The target is a DUF1318 domain-containing protein from Sphingomicrobium.

Target sequence: MIGALFLLAAQSATPAGLVGEAIAKGQVGERYDGYLDFVATPEDALRRAVRDINIRRRLLYGQLAERRSVAPREVGITAGCNLMARTPEKGWYQLPEGWQRRAPGQPVALPDYCGAVAGGAR

Starting nanobody (VHH), numbered sequentially along the chain: QVQLVESGGALVQPGGSLRLSCAASGFDLVLNDMRWYRQAPGKEREWVAGMKALSLSTSYEDSVKGRFTISRDDARNTVYLQMNSLKPEDTAVYYCNVYYGRDYWGQGTQVTVSS

In silico complex, binder last:
Amino acid sequence: MIGALFLLAAQSATPAGLVGEAIAKGQVGERYDGYLDFVATPEDALRRAVRDINIRRRLLYGQLAERRSVAPREVGITAGCNLMARTPEKGWYQLPEGWQRRAPGQPVALPDYCGAVAGGAR
Amino acid sequence: QVQLVESGGALVQPGGSLRLSCAASGFDLVLNDMRWYRQAPGKEREWVAGMKALSLSTSYEDSVKGRFTISRDDARNTVYLQMNSLKPEDTAVYYCNVYYGRDYWGQGTQVTVSS
């Protein structure tokens, strides 16, 4: 029984799965500029998973920025609007003013500049 | 301008497979949540599958789990729905969808599963 639990945890601990669990637990949140950050001090595996995702995001934002002739920061902020909007109820997202928590039963309170690009329900 | 164009719908026999495509323009689909819906004759449009931005997760309506797979090709700015083990109940017009300030829909592609 204990051995089976360890095997299941190890097989399900992909970087994306690990980060998804951390977001659901309120340990990780989306920043307004399109990068993940830690609400609470992470274990090493989570720290590495988030770092690797952020590296890949930085590369993607640079590529998209070049195609659009805009700064990578503008692409990151656009992505951030959509990513913050998916914060689960009671989850955390980060604005320049600091960490915010999504109130149960309410949508994420996105900045006004997100109106044109903010993600919708469903 | 945002545009979605579905293709790949066809007539297939029960148990067959089909791959739908949704080509996107006017936005980068990798940065947005992409969804597949379907509408059978006389029924409301229903959600089928979704892929969150940056492939953070995929999700499926219960009746298609294990048979349908959503995926994407970032170079082509295209999202796919691989449909296996098709059933007559899967007969519908299939639509892709993105929310980009408002909901955008494609024109739909007809899937018909019949002997």
């Amino acid at each position: 029984m204990i051995g089976a639990l360890f095997l299941l945890a190890a097989q399900s601990a992909t970087p994306a799965g690990l980060v998804g669990e951390a977001i659901a637990k309120g340990q990780v949140g989306e920043r307004y500029d399109g990068y993940l950050d830690f609400v609470a001090t992470p274990e090493d595996a989570l720290r590495r998973a988030v770092r690797d995702i952020n590296i890949r995001r930085r590369l993607l934002y640079g590529q998209l920025a070049e195609r659009r002739s805009v700064a990578p920061r503008e692409v990151g902020i656009t992505a951030g609007c959509n990513l913050m909007a998916r914060t689960p109820e009671k989850g955390w997202y980060q604005l320049p003013e600091g960490w915010q928590r999504r109130a149960p039963g309410q949508p994420v309170a996105l900045p006004d500049y997100c109106g044109a690009v903010a993600g919708g329900a469903r | 301008q945002v545009q979605l164009v579905e293709s790949g719908g066809a007539l297939v026999q029960p148990g067959g497979s089909l791959r739908l495509s949704c080509a996107a323009s006017g936005f980068d689909l990798v940065l947005n949540d992409m969804r597949w819906y379907r509408q059978a004759p006389g029924k409301e449009r229903e959600w089928v599958a979704g892929m969150k931005a940056l492939s953070l997760s995929t999700s499926y309506e219960d009746s298609v789990k294990g048979r349908f797979t959503i995926s994407r090709d970032d170079a082509r700015n295209t999202v796919y729905l691989q449909m296996n083990s098709l059933k007559p109940e899967d007969t519908a017009v299939y639509y892709c969808n993105v929310y980009y300030g408002r909901d955008y829909w494609g024109q739909g592609t007809q899937v018909t599963v019949s002997s």

All structures here are predictions, and the binding outcomes were computed from them rather than measured.

## Design 1: D28Q+Y99E

The starting nanobody, the first template, could not be placed reliably on the target, so its D28 (CDR1) and Y99 (CDR3) had no known partners. The predicted effect of D28Q+Y99E on binding was negative. The variant, which lost an aromatic ring and moved a negative charge between loops, could not be placed either, leaving the decline unexplained.

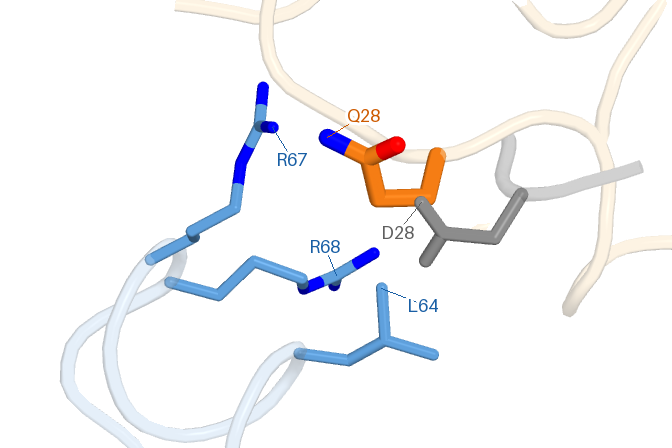
D28Q near target L64, R67 and R68, with the old side chain in gray, the new one in orange and target residues in blue. Each close-up shows one of several predicted models, with close polar atoms joined by dashes; the text follows the consensus of the predictions, so the two can differ.

## Design 2: R35I+L56E

These edits removed a positive charge from CDR1 and added a negative one to CDR2, at positions with no assignable contacts. Per the model, R35I+L56E probably did not alter affinity. The variant's placement stayed uncertain, so the tie said little about either position, and the template was kept.

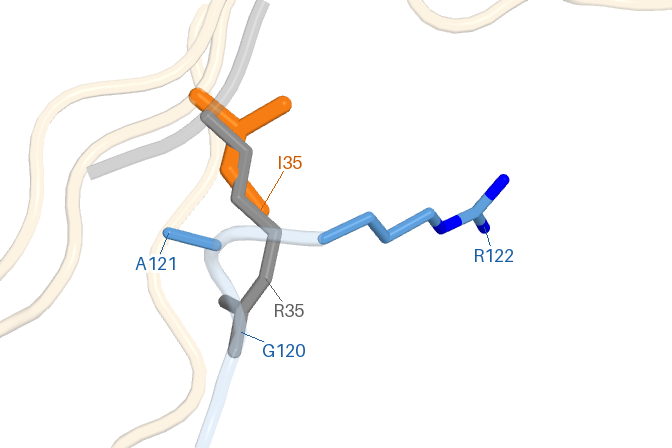
R35I with target G120, A121 and R122.

## Design 3: A53E+L54D

Two neighboring nonpolar residues of CDR2, neither with known partners, became acidic. Of the template and the A53E+L54D variant, the better predicted binder was the template. No dependable arrangement emerged. Adjacent carboxylates are costly to bury, but there were no contacts to support that explanation.

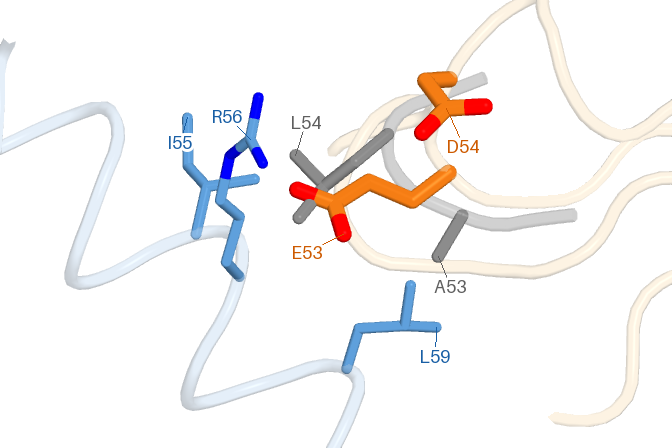
A53E+L54D with target I55, R56 and L59, the old binder laid onto the new pose.

## Design 4: V30A+D33L

In CDR1, still without a defined footing on the target, a valine was shortened and an aspartate made hydrophobic. Predicted affinity with V30A+D33L was essentially unaltered. The complex remained ill defined, and neither edit was kept.

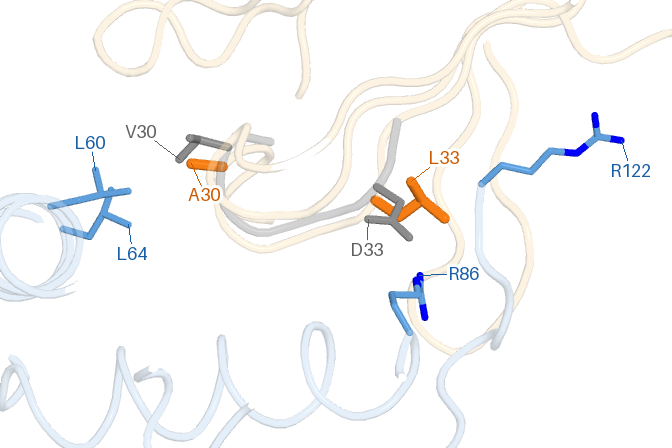
V30A+D33L with target L60, L64, R86 and R122.

## Design 5: N32Y

N32, a small polar residue in CDR1, likewise had no identifiable partner. The computed effect of N32Y on binding was positive, and the variant became the template. The nanobody now took a definite position, with Y32 grazing the target's helical residues T78 and N82. Such light contact hardly explained the gain by itself; the ring may have helped settle the loop against the helix.

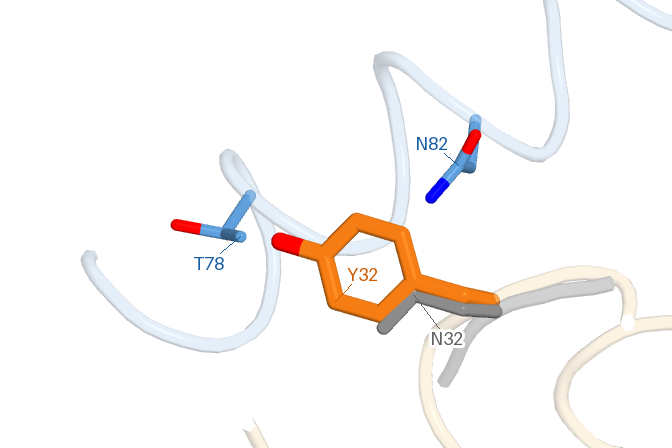
N32Y with target T78 and N82.

## Design 6: L29V

L29 in CDR1 made no lasting contact with the target. According to the model, L29V probably left affinity unchanged, and it was not adopted. V29 stayed clear of the target too, so trimming this hydrophobic side chain presumably cost the interface nothing.

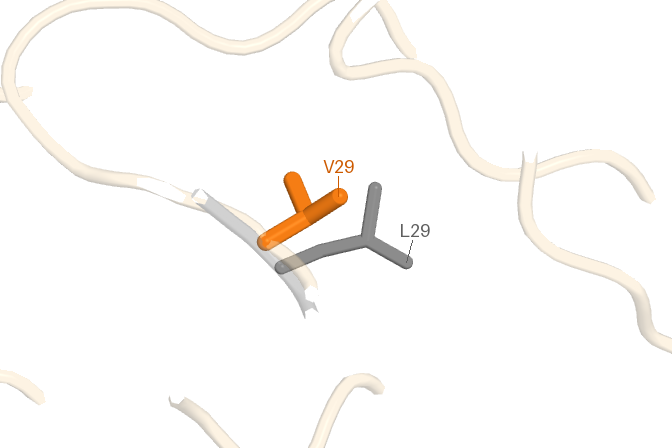
L29V, with no target residue close enough to be drawn.

## Design 7: G101R

G101 in CDR3 only brushed A116, in the loop near the end of the target chain. Between the template and the G101R variant, the predictions favored neither, and the template stood. Despite its length and charge, R101 also just brushed A116, suggesting a peripheral position with room to spare.

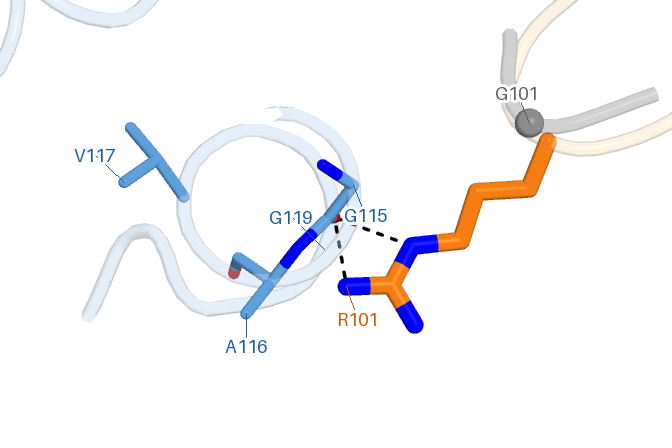
G101R with target G115, A116, V117 and G119.

## Design 8: D33A

D33 in CDR1 formed a salt bridge with the target's R86. Predicted affinity was compromised by D33A, and the edit was dropped. The variant no longer had a reliable placement. Alanine can neither pair with an arginine's charge nor accept its hydrogen bonds, so the polar link to R86 probably helped hold the nanobody in position.

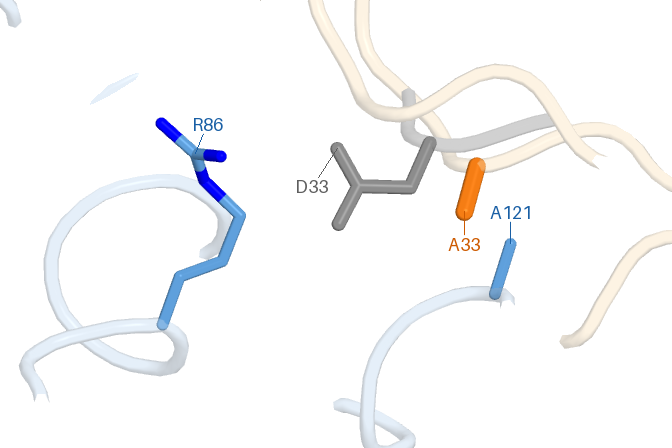
D33A with target R86 and A121.

## Design 9: D33S+L54V

In the template, D33 paired with target R86, while L54 in CDR2 rested against target Y61 and L83. The modelled effect of D33S+L54V on binding was neutral, so the template remained. S33 hydrogen-bonded to R86, and V54 lay against target R57, Y61, A79 and L83. Serine may have preserved enough of the polar link that alanine could not, although a gain from valine could also have masked a loss at position 33.

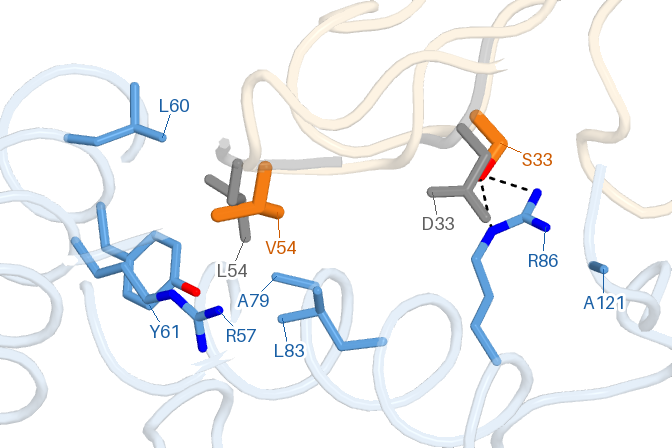
D33S+L54V with target R57, Y61, A79, L83 and R86.

## Design 10: Y32K+D33L

These edits replaced Y32, lightly touching target T78 and N82, and D33, the partner of target R86. Per the model, Y32K+D33L probably lowered affinity sharply. No trustworthy placement survived. The pair removed both the ring and the salt bridge, and added a positive charge near an arginine. D33L had been harmless in design 4, plausibly because that template had no settled interface to lose.

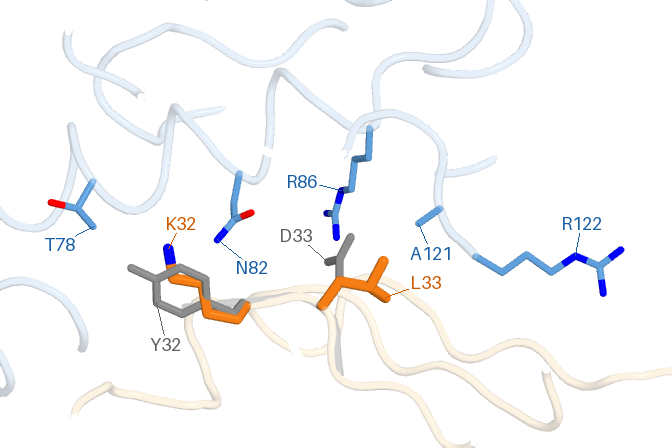
Y32K+D33L with target T78, N82 and R86, the variant laid onto the earlier design's pose.

## Design 11: K52E+L54V

K52 in CDR2 lay against the target's R86, bringing positive charges close together, and L54 touched target Y61 and L83. Of the template and the K52E+L54V variant, the better predicted binder was the variant, which became the new template.

E52 still lay along R86 but now formed a salt bridge with it, and V54 met target R57 and L83. The nanobody shifted, letting its D33 contact target G120 and A121 and hydrogen-bond to the G120 backbone. Turning repulsion into attraction was a natural explanation, but neither edit was tried alone, so the credit belonged to the pair.

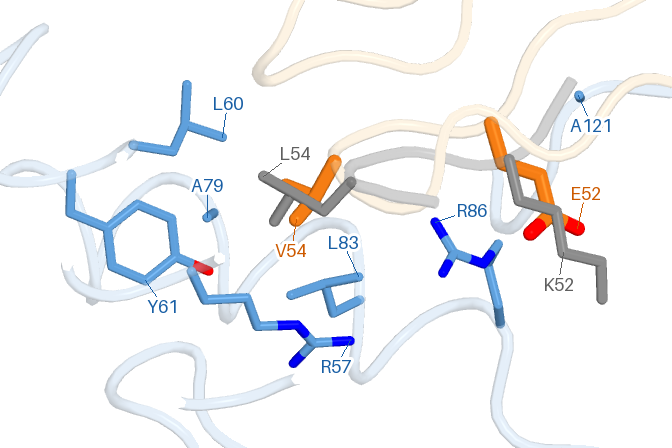
K52E+L54V with target R57, Y61, L83 and R86.

## Design 12: Y32T+E52W

Y32 now sat against the target's N82, and E52 was salt-bridged to target R86. Predicted affinity was severely compromised by Y32T+E52W, and the template was retained. The variant could not be positioned with any certainty. Threonine offers much less surface than tyrosine, and tryptophan puts a bulky neutral ring in place of a complementary charge; either change or both could have been responsible.

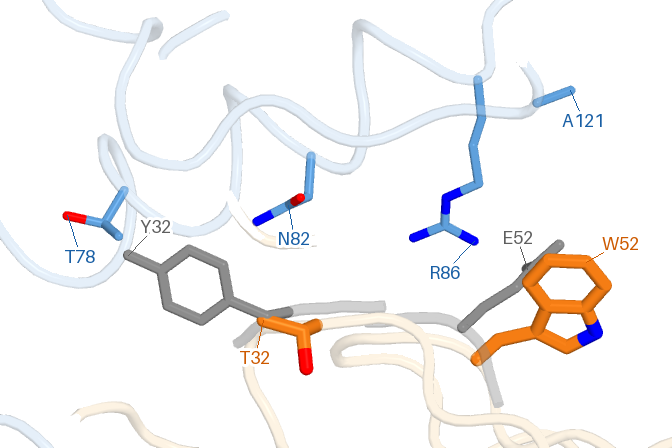
Y32T+E52W with target T78, N82, R86 and A121.

## Design 13: V30F+S59V

V30 in CDR1 leaned on the target's L60, whereas S59 in CDR2 had no persistent partner. The predicted effect of V30F+S59V on binding was strongly negative, and both edits were discarded. F30 kept the contact with L60, V59 reached target A121, and the binder's L31 picked up target A79, while its D33 lost A121. These modest rearrangements did not account for so large a decline.

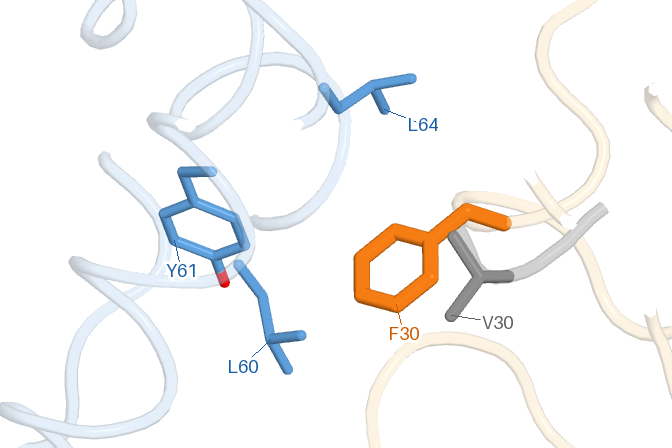
V30F with target L60, Y61 and L64.

## Design 14: V30F+L31F

Beside V30 and its partner, target L60, the binder's L31 nestled against target L64 and V75 and made a backbone hydrogen bond to target N82. The model indicated that V30F+L31F probably lowered affinity, so the template stayed.

F30 moved over to target Y61 and L64, and F31 added target T78 and A79 to leucine's contacts. The nanobody shifted: its Y99 met target R122, but its D33 lost G120 and A121, including the hydrogen bond. The rings apparently found room only by displacing the binder, and broader hydrophobic contact did not mean a better fit.

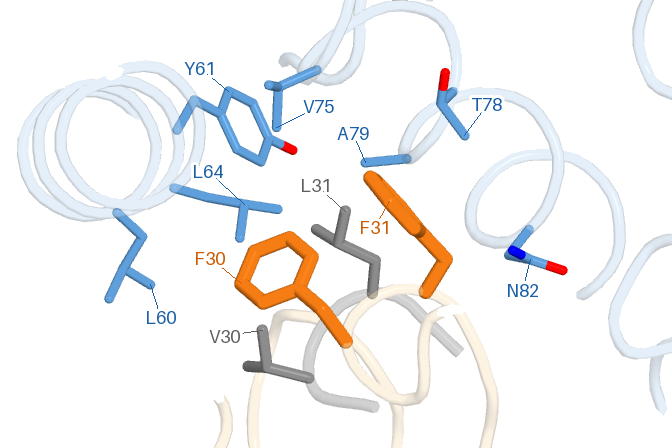
V30F+L31F with target L60, Y61, L64, V75, T78, A79 and N82.

## Design 15: L31F

This edit changed only L31, with its contacts to target L64, V75 and N82. Of the template and the L31F variant, the better predicted binder was the template, by a wide margin. The variant had no credible placement. This spot between the target's helices seemed to suit leucine better than a rigid ring. Why adding V30F had softened the loss was unclear, though the shifted arrangement may have accommodated F31.

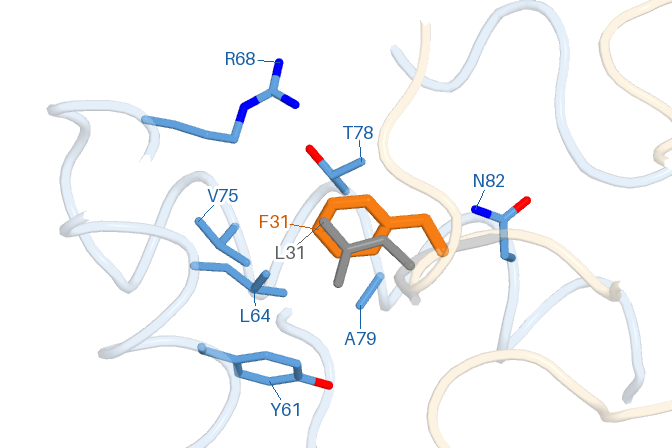
L31F with target L64, V75, T78, A79 and N82.

## Design 16: R35Y+V54K

R35 in CDR1 hydrogen-bonded to the backbone of target G120 and R122 and touched A121, while V54 sat against target R57 and L83. Predicted affinity was heavily compromised by R35Y+V54K, which was not kept. The complex again became ill defined. Tyrosine probably could not reproduce arginine's reach to several backbone groups, and lysine brought positive charge to a partly hydrophobic site beside R57. Their shares of the loss could not be separated.

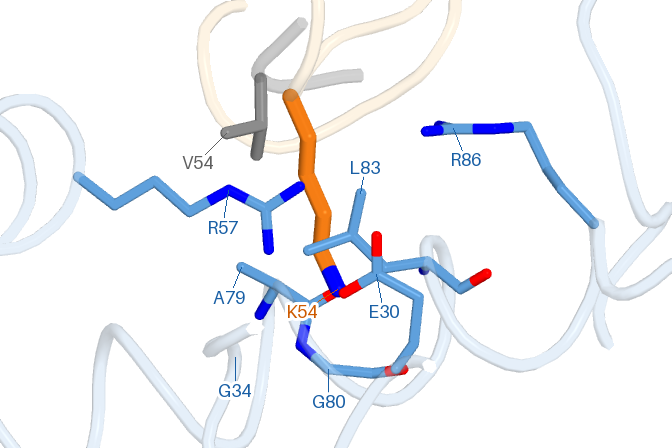
V54K with target R57, A79, L83 and R86, the variant laid onto the earlier design's pose.

## Design 17: G50F

G50 in CDR2 made only glancing contact with the target's A121. The computed effect of G50F on binding was neutral, and the template was unchanged. F50 skimmed target R86, while the binder's D33 lost its contacts and hydrogen bond with the G120–A121 stretch. Those interactions were therefore probably dispensable here, or the ring made up for them.

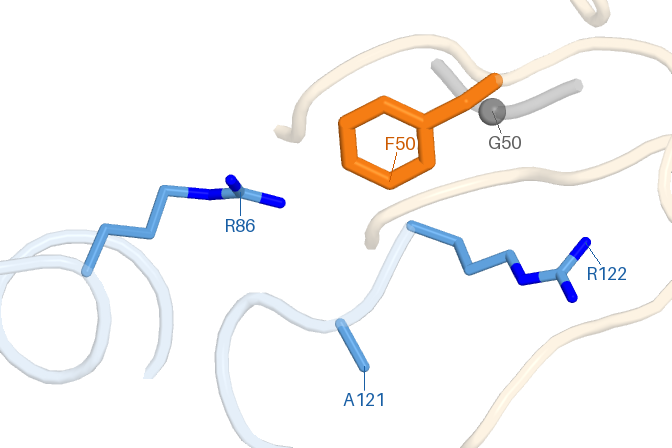
G50F with target R86, A121 and R122.

## Design 18: L56T+G101R

L56 in CDR2 had no stable contact with the target, and G101 just reached target A116. Per the model, L56T+G101R probably boosted affinity, and the variant became the template.

T56 also stayed off the target, while R101 ran lightly along target Y113, C114, G115 and A116. The arginine may have found more surface after the shift in design 11, and threonine may have suited an exposed position better than leucine. G101R alone had been neutral on an earlier template, however, and these faint contacts did not establish which edit mattered.

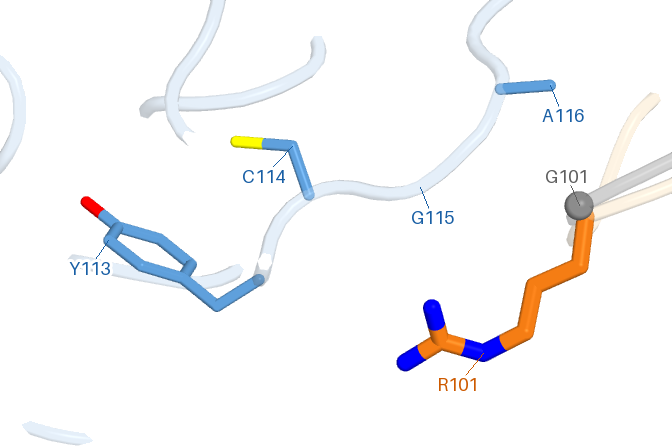
G101R with target Y113, C114, G115 and A116.

## Design 19: E52K+V54L

These edits restored the starting residues in place of E52, salt-bridged to target R86, and V54, set against target R57 and L83. Of the template and the E52K+V54L variant, the template was predicted to bind far better. K52 scarcely reached R86, L54 returned to target Y61 and L83, and the binder's D33 lost G120 and A121. This mirrored design 11 and supported the value of E52 and V54 together, plausibly through charge pairing with R86.

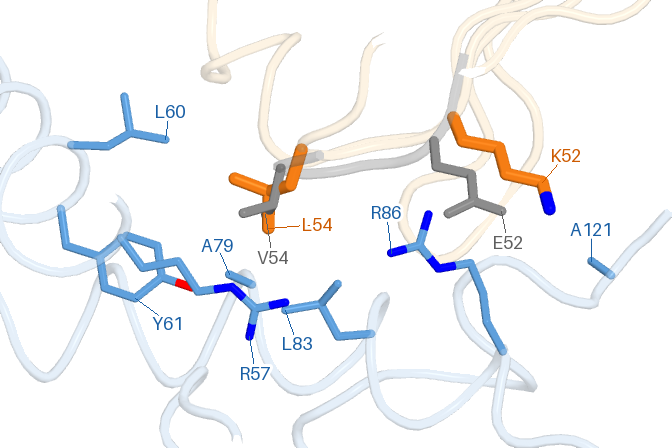
E52K+V54L with target R57, Y61, L83 and R86.

## What the target wants

The best design overall was design 18, carrying N32Y+K52E+L54V+L56T+G101R. It was predicted to bind far better than the starting nanobody, with moderate confidence in the modelled interface.

Final sequence: QVQLVESGGALVQPGGSLRLSCAASGFDLVLYDMRWYRQAPGKEREWVAGMEAVSTSTSYEDSVKGRFTISRDDARNTVYLQMNSLKPEDTAVYYCNVYYRRDYWGQGTQVTVSS

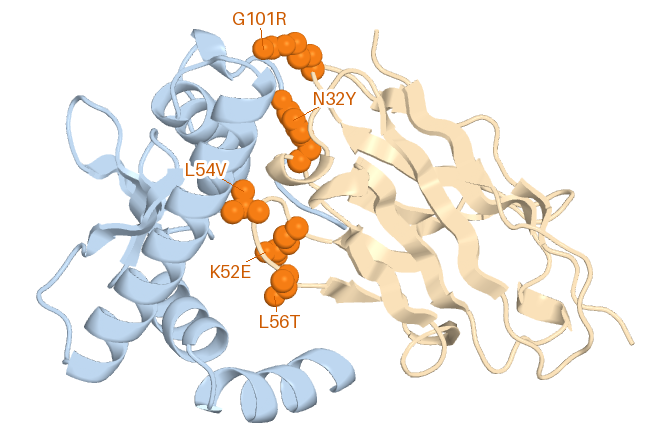
The final complex, with the target in pale blue, the binder in pale orange and side chains that differ from the start as orange spheres.

The predictions favored acidic partners for the target's R86, supplied by binder D33 and E52, with a backbone hydrogen bond from A53 alongside. Serine was tolerated at position 33 in the company of L54V.

Against the target's helices, they favored moderately sized aliphatic side chains on the binder: V30 on L60, L31 on L64 and V75, and V54 on R57 and L83. Tyrosine at binder position 32, against target N82, was the only edit to improve predicted binding by itself. Binder D28 added a salt bridge to target R68 and contact with L64.

The target's terminal loop was held by binder D33 and R35 at G120 and A121, framework W47 at A121 and R122, and Y99 along A116 to A118, with R101 at the fringe. The individual importance of most of these contacts was untested.

The predictions disfavored phenylalanine at position 31 and, once the interface had formed, a nonpolar residue at 33. Phenylalanine at 30, lysine at 52, a charge at 54, and replacement of Y32 or the engaged R35 also accompanied losses, though only in combination with other edits. Overall, the predictions favored negative charge around R86 and a close fit to the helices over added bulk.